Designing a minibinder against a FlgN family protein

The surface to be covered runs along the helices of a FlgN family protein from Natranaerobius. It is a long stretch in which hydrophobic side chains lie among charged and polar ones.

Target sequence: MEKLNEWKQYLEQHRKLTKRFLHLTERQENLLNKEKIDECLNLFDKKKQVMDEITELQKTIAGYKEQYAHLVEEPLLSEIRELQSSSQENMETAMNKIENLEQEFNKRKLNIGEELKRVKQDKQTVNTYFSSKNKSKGEGVFFDKKS

Starting binder, 70 residues: SRRRRRRRRRRRVRRRYERQVARFDRLFEKFKKKLKKSGSPELLRLARRLFRIAKALPYLRYPRDLGEDD

Predicted complex (target, then binder):
Amino acid sequence: MEKLNEWKQYLEQHRKLTKRFLHLTERQENLLNKEKIDECLNLFDKKKQVMDEITELQKTIAGYKEQYAHLVEEPLLSEIRELQSSSQENMETAMNKIENLEQEFNKRKLNIGEELKRVKQDKQTVNTYFSSKNKSKGEGVFFDKKS
Amino acid sequence: SRRRRRRRRRRRVRRRYERQVARFDRLFEKFKKKLKKSGSPELLRLARRLFRIAKALPYLRYPRDLGEDD
Repeated sequence: MEKLNEWKQYLEQHRKLTKRFLHLTERQENLLNKEKIDECLNLFDKKKQVMDEITELQKTIAGYKEQYAHLVEEPLLSEIRELQSSSQENMETAMNKIENLEQEFNKRKLNIGEELKRVKQDKQTVNTYFSSKNKSKGEGVFFDKKS
Repeated sequence: SRRRRRRRRRRRVRRRYERQVARFDRLFEKFKKKLKKSGSPELLRLARRLFRIAKALPYLRYPRDLGEDD
């Protein structure tokens, strides 16, 4: 009986952690929609911590399930199933949102890449003009390849 | 055992992720040093944000990678 109560308590903590992971993911979506990219990125350290806690807790829960699942009867069986279902729903929802976040981060990565390209081209143009005495730009490329 | 194999796999996935993050940090420091002499503050800000996004993308998949493969 005490071990079954411990198992239920770990499942309750697991649900709480998975809900926290979902809420952090939802916060990231909100921040990204507001173009607060740096604040969105700042949440990854906390999400990593929560995921590590979930991973360690899952090992403990698996041990209890292996040792004590055959002793579980109603109403505890229904309570355990509900806790597991709730945790599963939290993570499934979070993973769906993560797919959207990945797409949105890739879009912003491309946009920043294009902005960097424009700034880099301007700088190269100035350097080329400033270094006009080095007129072998085209020939230098061919001679490097003169392999 | 199967439990021991899963534990080794999870450690390998974690180390792979940590190495990738460390690689991006080194690349950003190298890029930052190159820019100090002639880079604009705007260029550095954009580059920093790009490297932060690049580091974050593999972490978005971290829960899935732990569950699927080595």

All structures and outcomes here are computed rather than measured, with each change in binding reflecting how a prediction rates the variant's interface. Every variant is made from and compared with the reference, the best design so far, and its mutations are kept only if it becomes the new reference. The first reference is the starting binder, which cannot be placed on the target with confidence.

The first variant, Ile53Thr with Ala56Ile, is predicted to bind more weakly and is set aside. Both mutations lie in the binder's second helix, one making a hydrophobic side chain polar and the other adding bulk. Neither design has a reliable placement, so contacts cannot explain the loss.

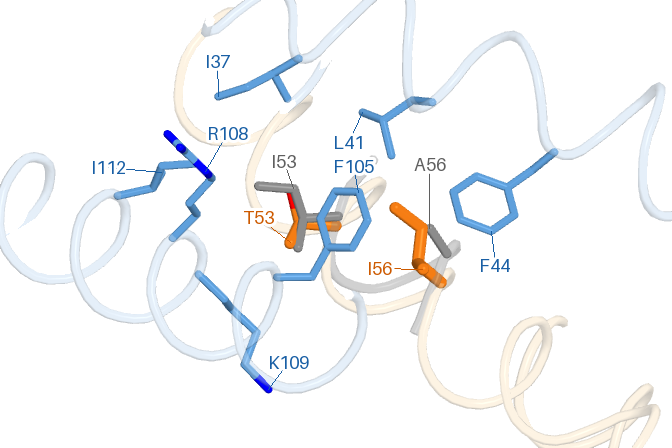
Ile53Thr and Ala56Ile with target Leu41, Phe44 and Phe105, showing old side chains in gray, new ones in orange and target residues in blue. The close-ups each come from a single predicted structure, whose polar contacts are dashed; the text goes by what most predictions agree on, which may be fewer bonds.

With Arg3Thr, Arg7Phe, Arg64Lys and Gly67Arg, computed binding goes up, and the binder takes a defined position. In its first helix, Phe7 lies against target Gln58, Lys59 and Ala62, while Thr3 grazes that alanine. In its second, Lys64 rests on target Met95 and Arg67 forms a salt bridge with target Glu92. Replacing an arginine beside a target lysine may ease repulsion, but no single mutation can be credited. This variant becomes the reference.

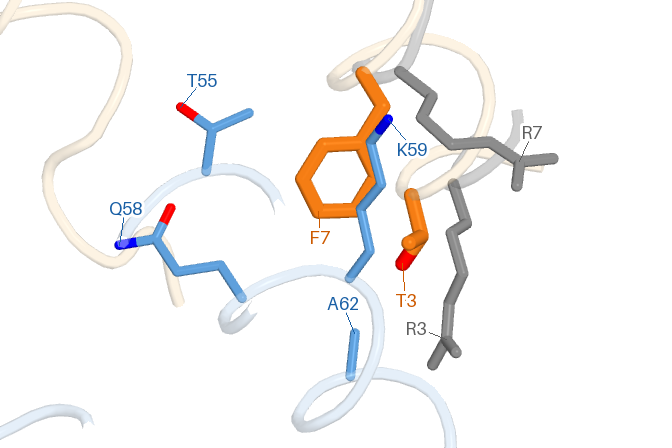
Arg7Phe and Arg3Thr near target Gln58, Lys59 and Ala62, with the old binder laid onto the new pose.

Arg52Tyr with Leu66Pro brings a large predicted loss. In the reference's second helix, Arg52 pairs with target Asp38, lies against target Leu41 and hydrogen-bonds to target Asn42. Binder Leu66 covers target Met51 and Thr55, and its backbone hydrogen-bonds to target Gln58. The variant has no dependable placement. Tyrosine cannot make the salt bridge and proline tends to disrupt helices, so either could be responsible.

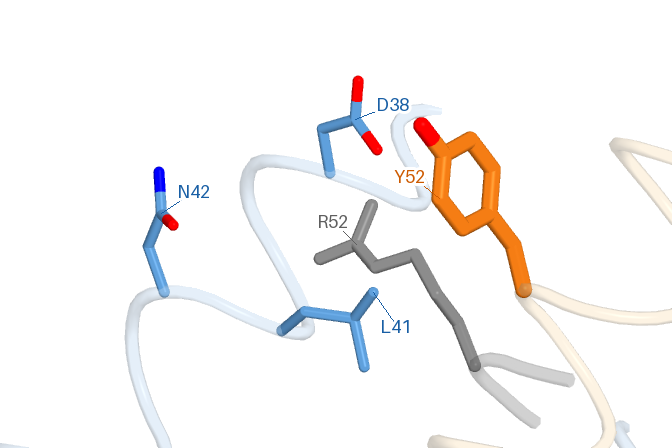
Arg52Tyr with target Asp38, Leu41 and Asn42.

The combination of Arg10Ser, Leu46Phe and Leu66Phe is strongly disfavored by the calculation, and the binder's position again becomes uncertain. Arg10, in the first helix, hydrogen-bonds to target Gln58 in the reference, while Leu46, in the second, nestles against target Ile112, Glu115 and Leu116. Serine may be too short to reach its partner, and rigid rings may not fit where the leucines do.

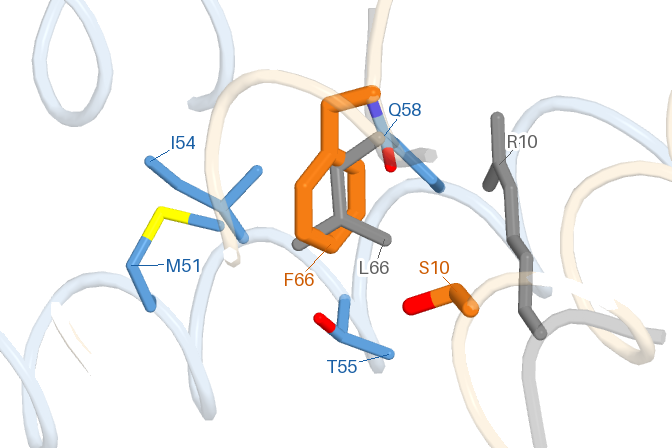
Leu66Phe and Arg10Ser with target Met51, Thr55 and Gln58.

Arg10Thr with Leu46Arg sends computed binding sharply down, leaving no trustworthy placement to inspect. Threonine may also fall short of target Gln58, and arginine would bring a charge to the hydrophobic target residues Ile112 and Leu116. This variant and the previous one both change binder positions 10 and 46, so the two effects remain entangled.

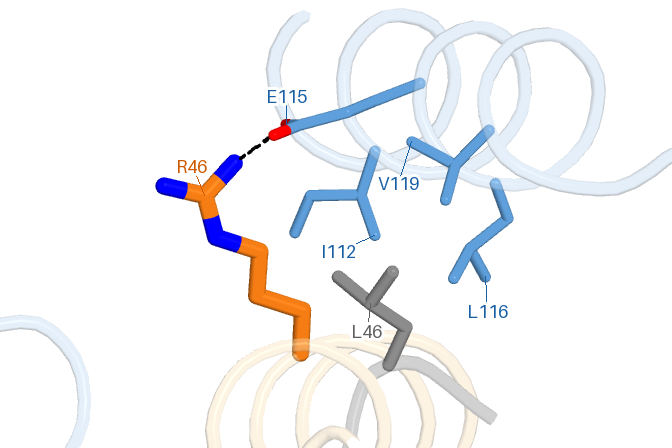
Leu46Arg with target Ile112, Glu115, Leu116 and Val119.

The variant carrying Tyr59Phe and Asp70Ser is predicted to bind more tightly. In the second helix, Tyr59 touches only target Lys48, whereas Phe59 also reaches target Phe44, Lys47 and Met51. Without its hydroxyl, the ring plausibly settles more easily among hydrophobic groups, including the carbon stems of the lysines. At the binder's tail, Asp70 has no stable partner, but the Ser70 backbone hydrogen-bonds to target Gln84. Both mutations are kept.

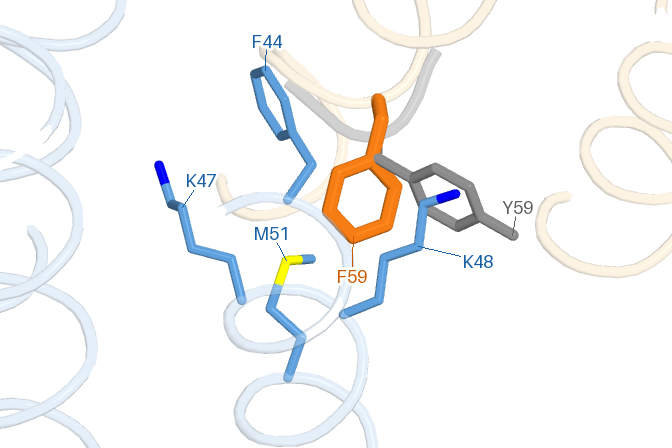
Tyr59Phe with target Phe44, Lys47, Lys48 and Met51.

Leu43Glu, Ala47Val and Leu60Ile, all in the second helix, give a predicted gain and join the reference. Glu43 keeps the leucine's contact with target Val119 and trades target Val126 for a salt bridge with target Lys123. Val47 sits against target Leu116, which alanine scarcely reaches. Ile60 retains target Phe44, Ile98, Glu102 and Phe105 and adds target Leu101. Together these apparently outweigh the packing lost elsewhere on target Val126, Tyr129 and Phe130.

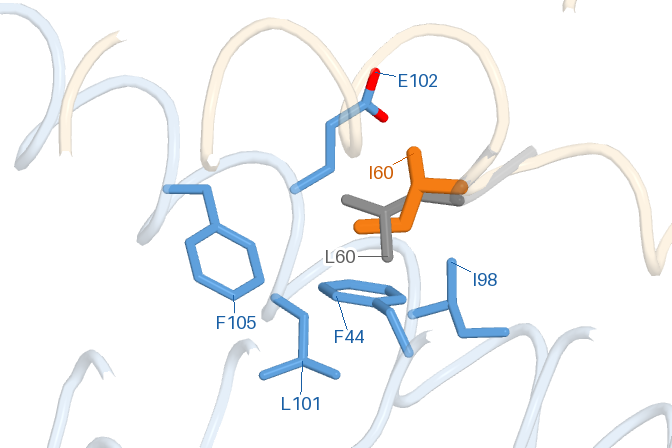
Leu60Ile with target Phe44, Ile98, Leu101, Glu102 and Phe105.

Arg14Glu, Arg49Ala, Leu57Ile and Arg61Val are expected to reduce affinity greatly. In the first helix, Arg14 pairs with target Asp52, and glutamate puts a like charge there instead. In the second, Ala49 gives up the salt bridge to target Asp38, Val61 gives up those to target Glu99 and Glu102, and Ile57 retains only target Lys109. The binder also shifts. Stripping positive partners from so many acidic residues is a likely cause, though the individual costs are unknown.

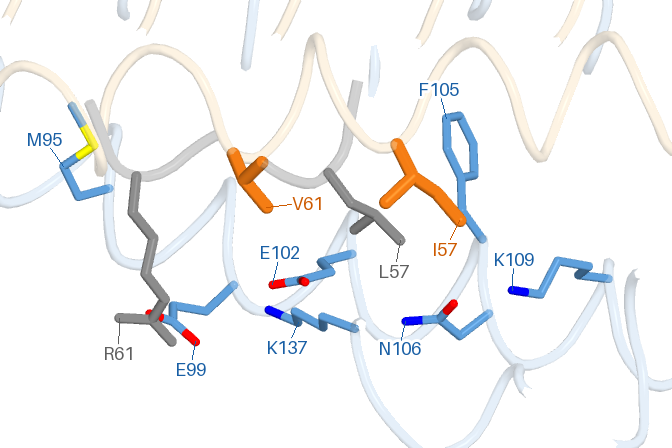
Leu57Ile and Arg61Val with target Glu99, Glu102, Asn106 and Lys109.

Lys33Arg with Ala54Leu is favored by the calculation, and both are carried forward. Position 33, in the first helix, has no lasting target contact with either side chain. In the second helix, Leu54 just reaches target Lys109, which alanine does not. Elsewhere, binder Thr3 gains a hydrogen bond to target Glu66 and binder Ile53 meets target Arg108, while binder Leu50 leaves target Ile112. These small changes do not clearly explain the gain.

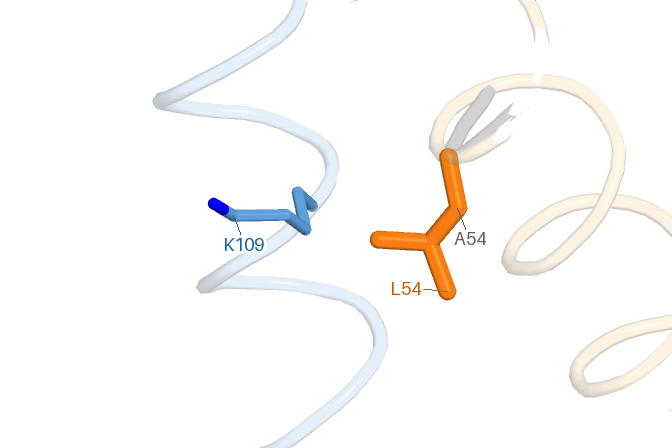
Ala54Leu with target Lys109.

With Phe7His and Glu43Lys, computed binding goes down. Binder His7 keeps target Lys59 but loses target Gln58. Binder Lys43 touches target Leu116, Val119, Lys120 and Lys123, whereas the glutamate in this reference touches only the valine. More contact need not help: a positive charge beside target lysines may be costly, as may the smaller, more polar ring at position 7.

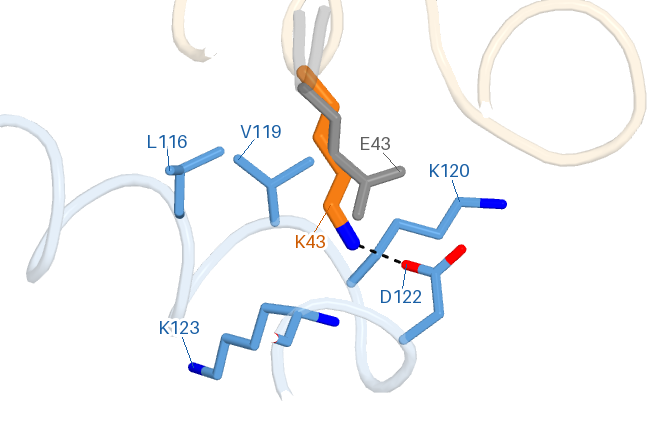
Glu43Lys with target Leu116, Val119, Lys120 and Lys123.

Glu18Asp with Val47Ala yields a predicted loss. Both shorten a side chain: Asp18, in the first helix, loses a glancing contact with target Lys48, and Ala47 only brushes target Leu116. Binder Thr3 and Lys64 also lose contacts with target Glu66 and Met95, respectively. The result fits the idea that valine fills useful space at position 47, without isolating it.

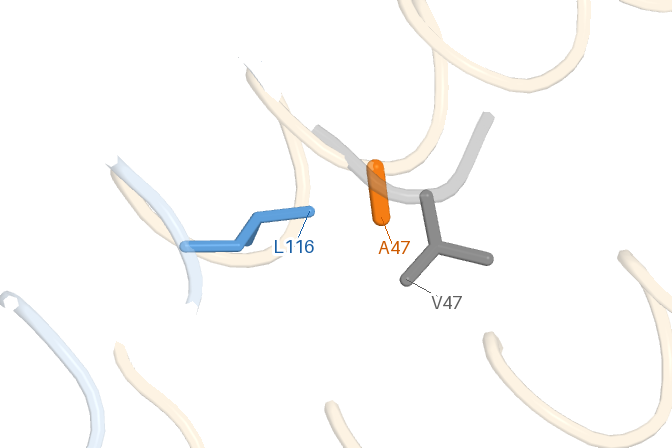
Val47Ala with target Leu116.

Arg14Tyr and Pro63Val are expected to enhance affinity, and they enter the reference. Tyr14 exchanges the salt bridge with target Asp52 for a hydrogen bond to target Lys48, so a positive charge is evidently not essential at this position. In the second helix, Val63 keeps target Phe21 and Met51 and swaps target Ile98 for Met95. Binder Phe59 gains target Phe21 and Phe44, and binder Tyr17 gains target Lys48, although binder Arg61 loses its bridge to target Glu102. Removing proline may let the helix seat better.

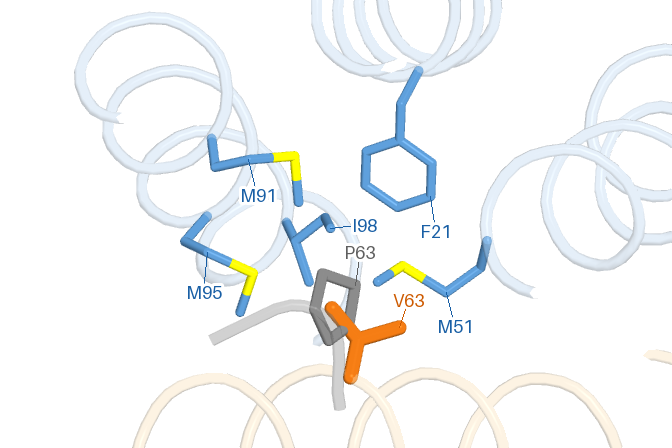
Pro63Val with target Phe21, Met51, Met95 and Ile98.

Leu27Ala with Arg49Leu leaves computed binding about the same, so the reference stands. Position 27, in the first helix, has no persistent target contact before or after. Leu49 loses the salt bridge to target Asp38 but keeps target Ile112 and adds target Ile37, so hydrophobic packing may compensate for the missing charge pair.

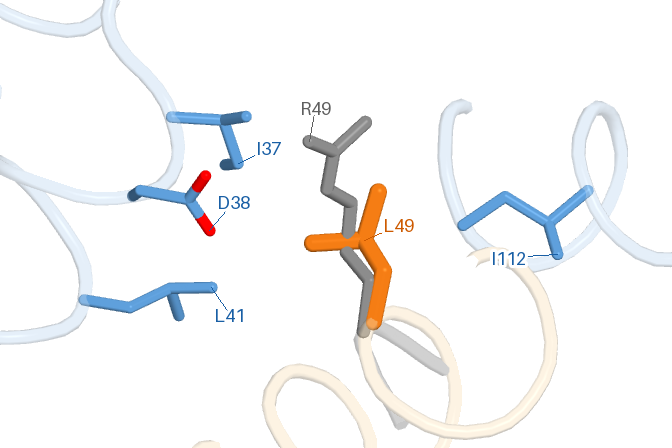
Arg49Leu with target Ile37, Asp38, Leu41 and Ile112.

Pairing Arg11Ala with Arg49Leu makes no appreciable difference to predicted binding either, and neither is kept. Position 11, in the first helix, has no regular partner in either form, and Leu49 repeats the same exchange. Seeing this with two different companion mutations suggests that position 49 accepts leucine about as well as arginine.

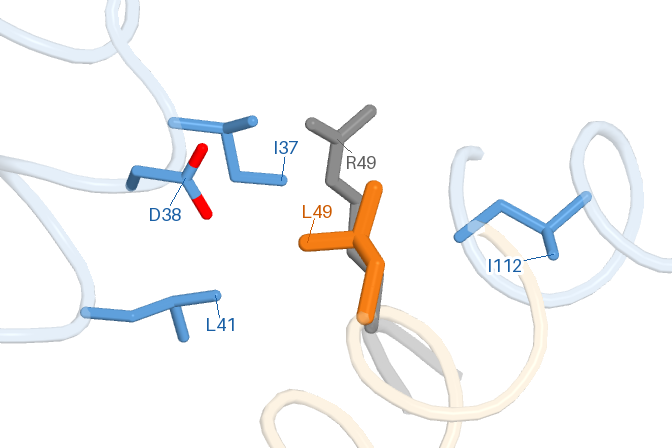
Arg49Leu in this variant, beside target Ile37, Asp38 and Ile112.

Ser40Asn with Leu50His is predicted to bind about as well as the reference, which stays. In the binder's loop, Asn40 loses the serine's faint contacts with target Val119 and Lys123. In the second helix, His50 keeps target Ile112 but loses target Lys109, which binder Leu57 picks up. Binder Leu46 and Arg49 also slip off target Ile112, so the contacts do not readily explain the even result.

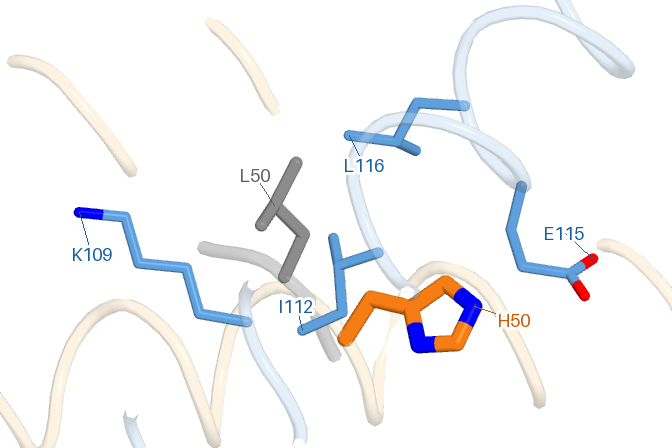
Leu50His with target Lys109, Ile112, Glu115 and Leu116.

The variant with Ile60Glu and Val63Tyr is predicted to bind far more weakly. Glu60 forms a salt bridge with target Lys47 and touches target Phe44, but loses target Phe105 and sits against target Ile98 and the like-charged Glu102. Tyr63 hydrogen-bonds to target Asp52 but abandons target Phe21 and Met95. Binder Lys64 also loses its bridge to target Glu99. The new polar bonds probably cannot repay the cost of burying a charge and disturbing hydrophobic packing.

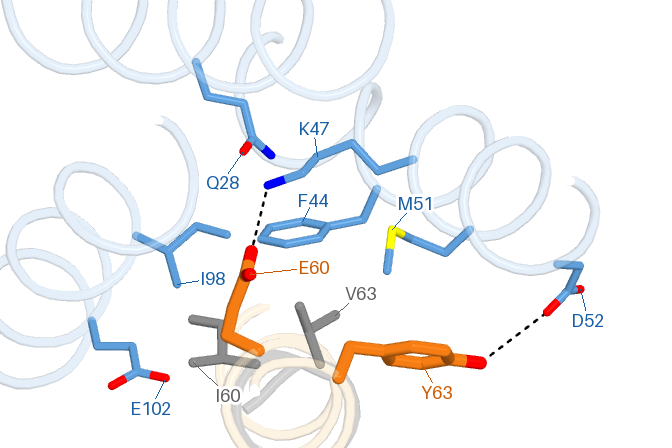
Ile60Glu and Val63Tyr with target Phe44, Lys47, Met51, Asp52, Ile98 and Glu102.

Arg48Lys with Ser70Asp leaves predicted affinity essentially unchanged and is not adopted. Neither position 48, in the second helix, nor the tail residue holds a steady target contact before or after. Restoring Asp70 at no evident cost hints that Tyr59Phe drove their earlier joint gain, although the surrounding sequence has since changed.

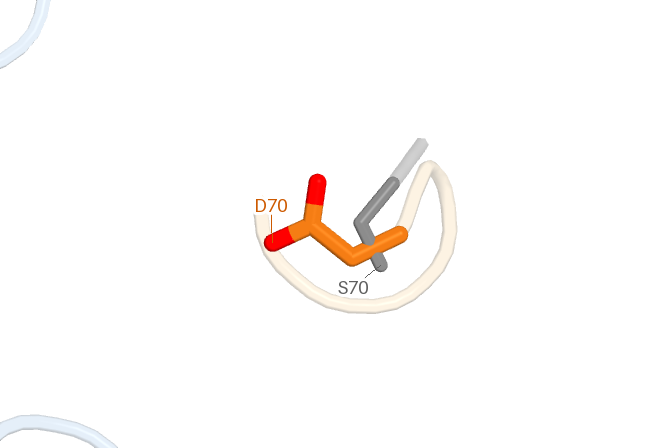
Ser70Asp, with no target residue close enough to be drawn.

The best design overall is the reference established by Arg14Tyr and Pro63Val. It also carries Arg3Thr, Arg7Phe, Lys33Arg, Leu43Glu, Ala47Val, Ala54Leu, Tyr59Phe, Leu60Ile, Arg64Lys, Gly67Arg and Asp70Ser. It is predicted to bind far more tightly than the starting binder, with a confidently modelled interface.

Final sequence: SRTRRRFRRRRRVYRRYERQVARFDRLFEKFKRKLKKSGSPEELRLVRRLFRILKALPFIRYVKDLREDS

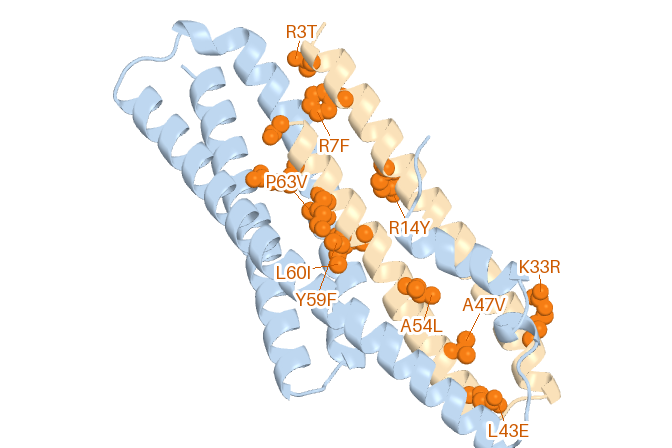
The final complex, with the target in pale blue, the binder in pale orange and side chains that differ from the start as orange spheres.

The predictions favor a binder whose second helix lays hydrophobic side chains along the target. Binder Phe59, Ile60, Val63 and Leu66 cover the patch around target Phe21, Phe44, Met51, Met95 and Ile98. Binder Ile53 meets target Leu41 and Phe105, and binder Leu46 and Val47 cover the area around target Ile112 and Leu116. Alongside this strip, the favored design pairs binder Arg52 with target Asp38 and Asn42, and binder Lys64 with target Glu99 and Glu102. Its first helix adds Phe7 against target Lys59, with hydrogen bonds from Arg10 to target Gln58 and from Tyr14 to target Lys48. Binder positions 49 and 50 appear more tolerant.

Because the mutations come in groups, the cautions for individual binder positions are inferences. The calculation disfavors variants that put a charge at 46 or 60, a large ring at 46, 63 or 66, proline at 66 or alanine at 47. It also disfavors those that replace Arg10 or Arg52, remove several salt bridges at once, or set lysine at 43 or glutamate at 14 beside like charges on the target. What it favors is closely fitted hydrophobic packing, bordered by polar groups that complement the target's own.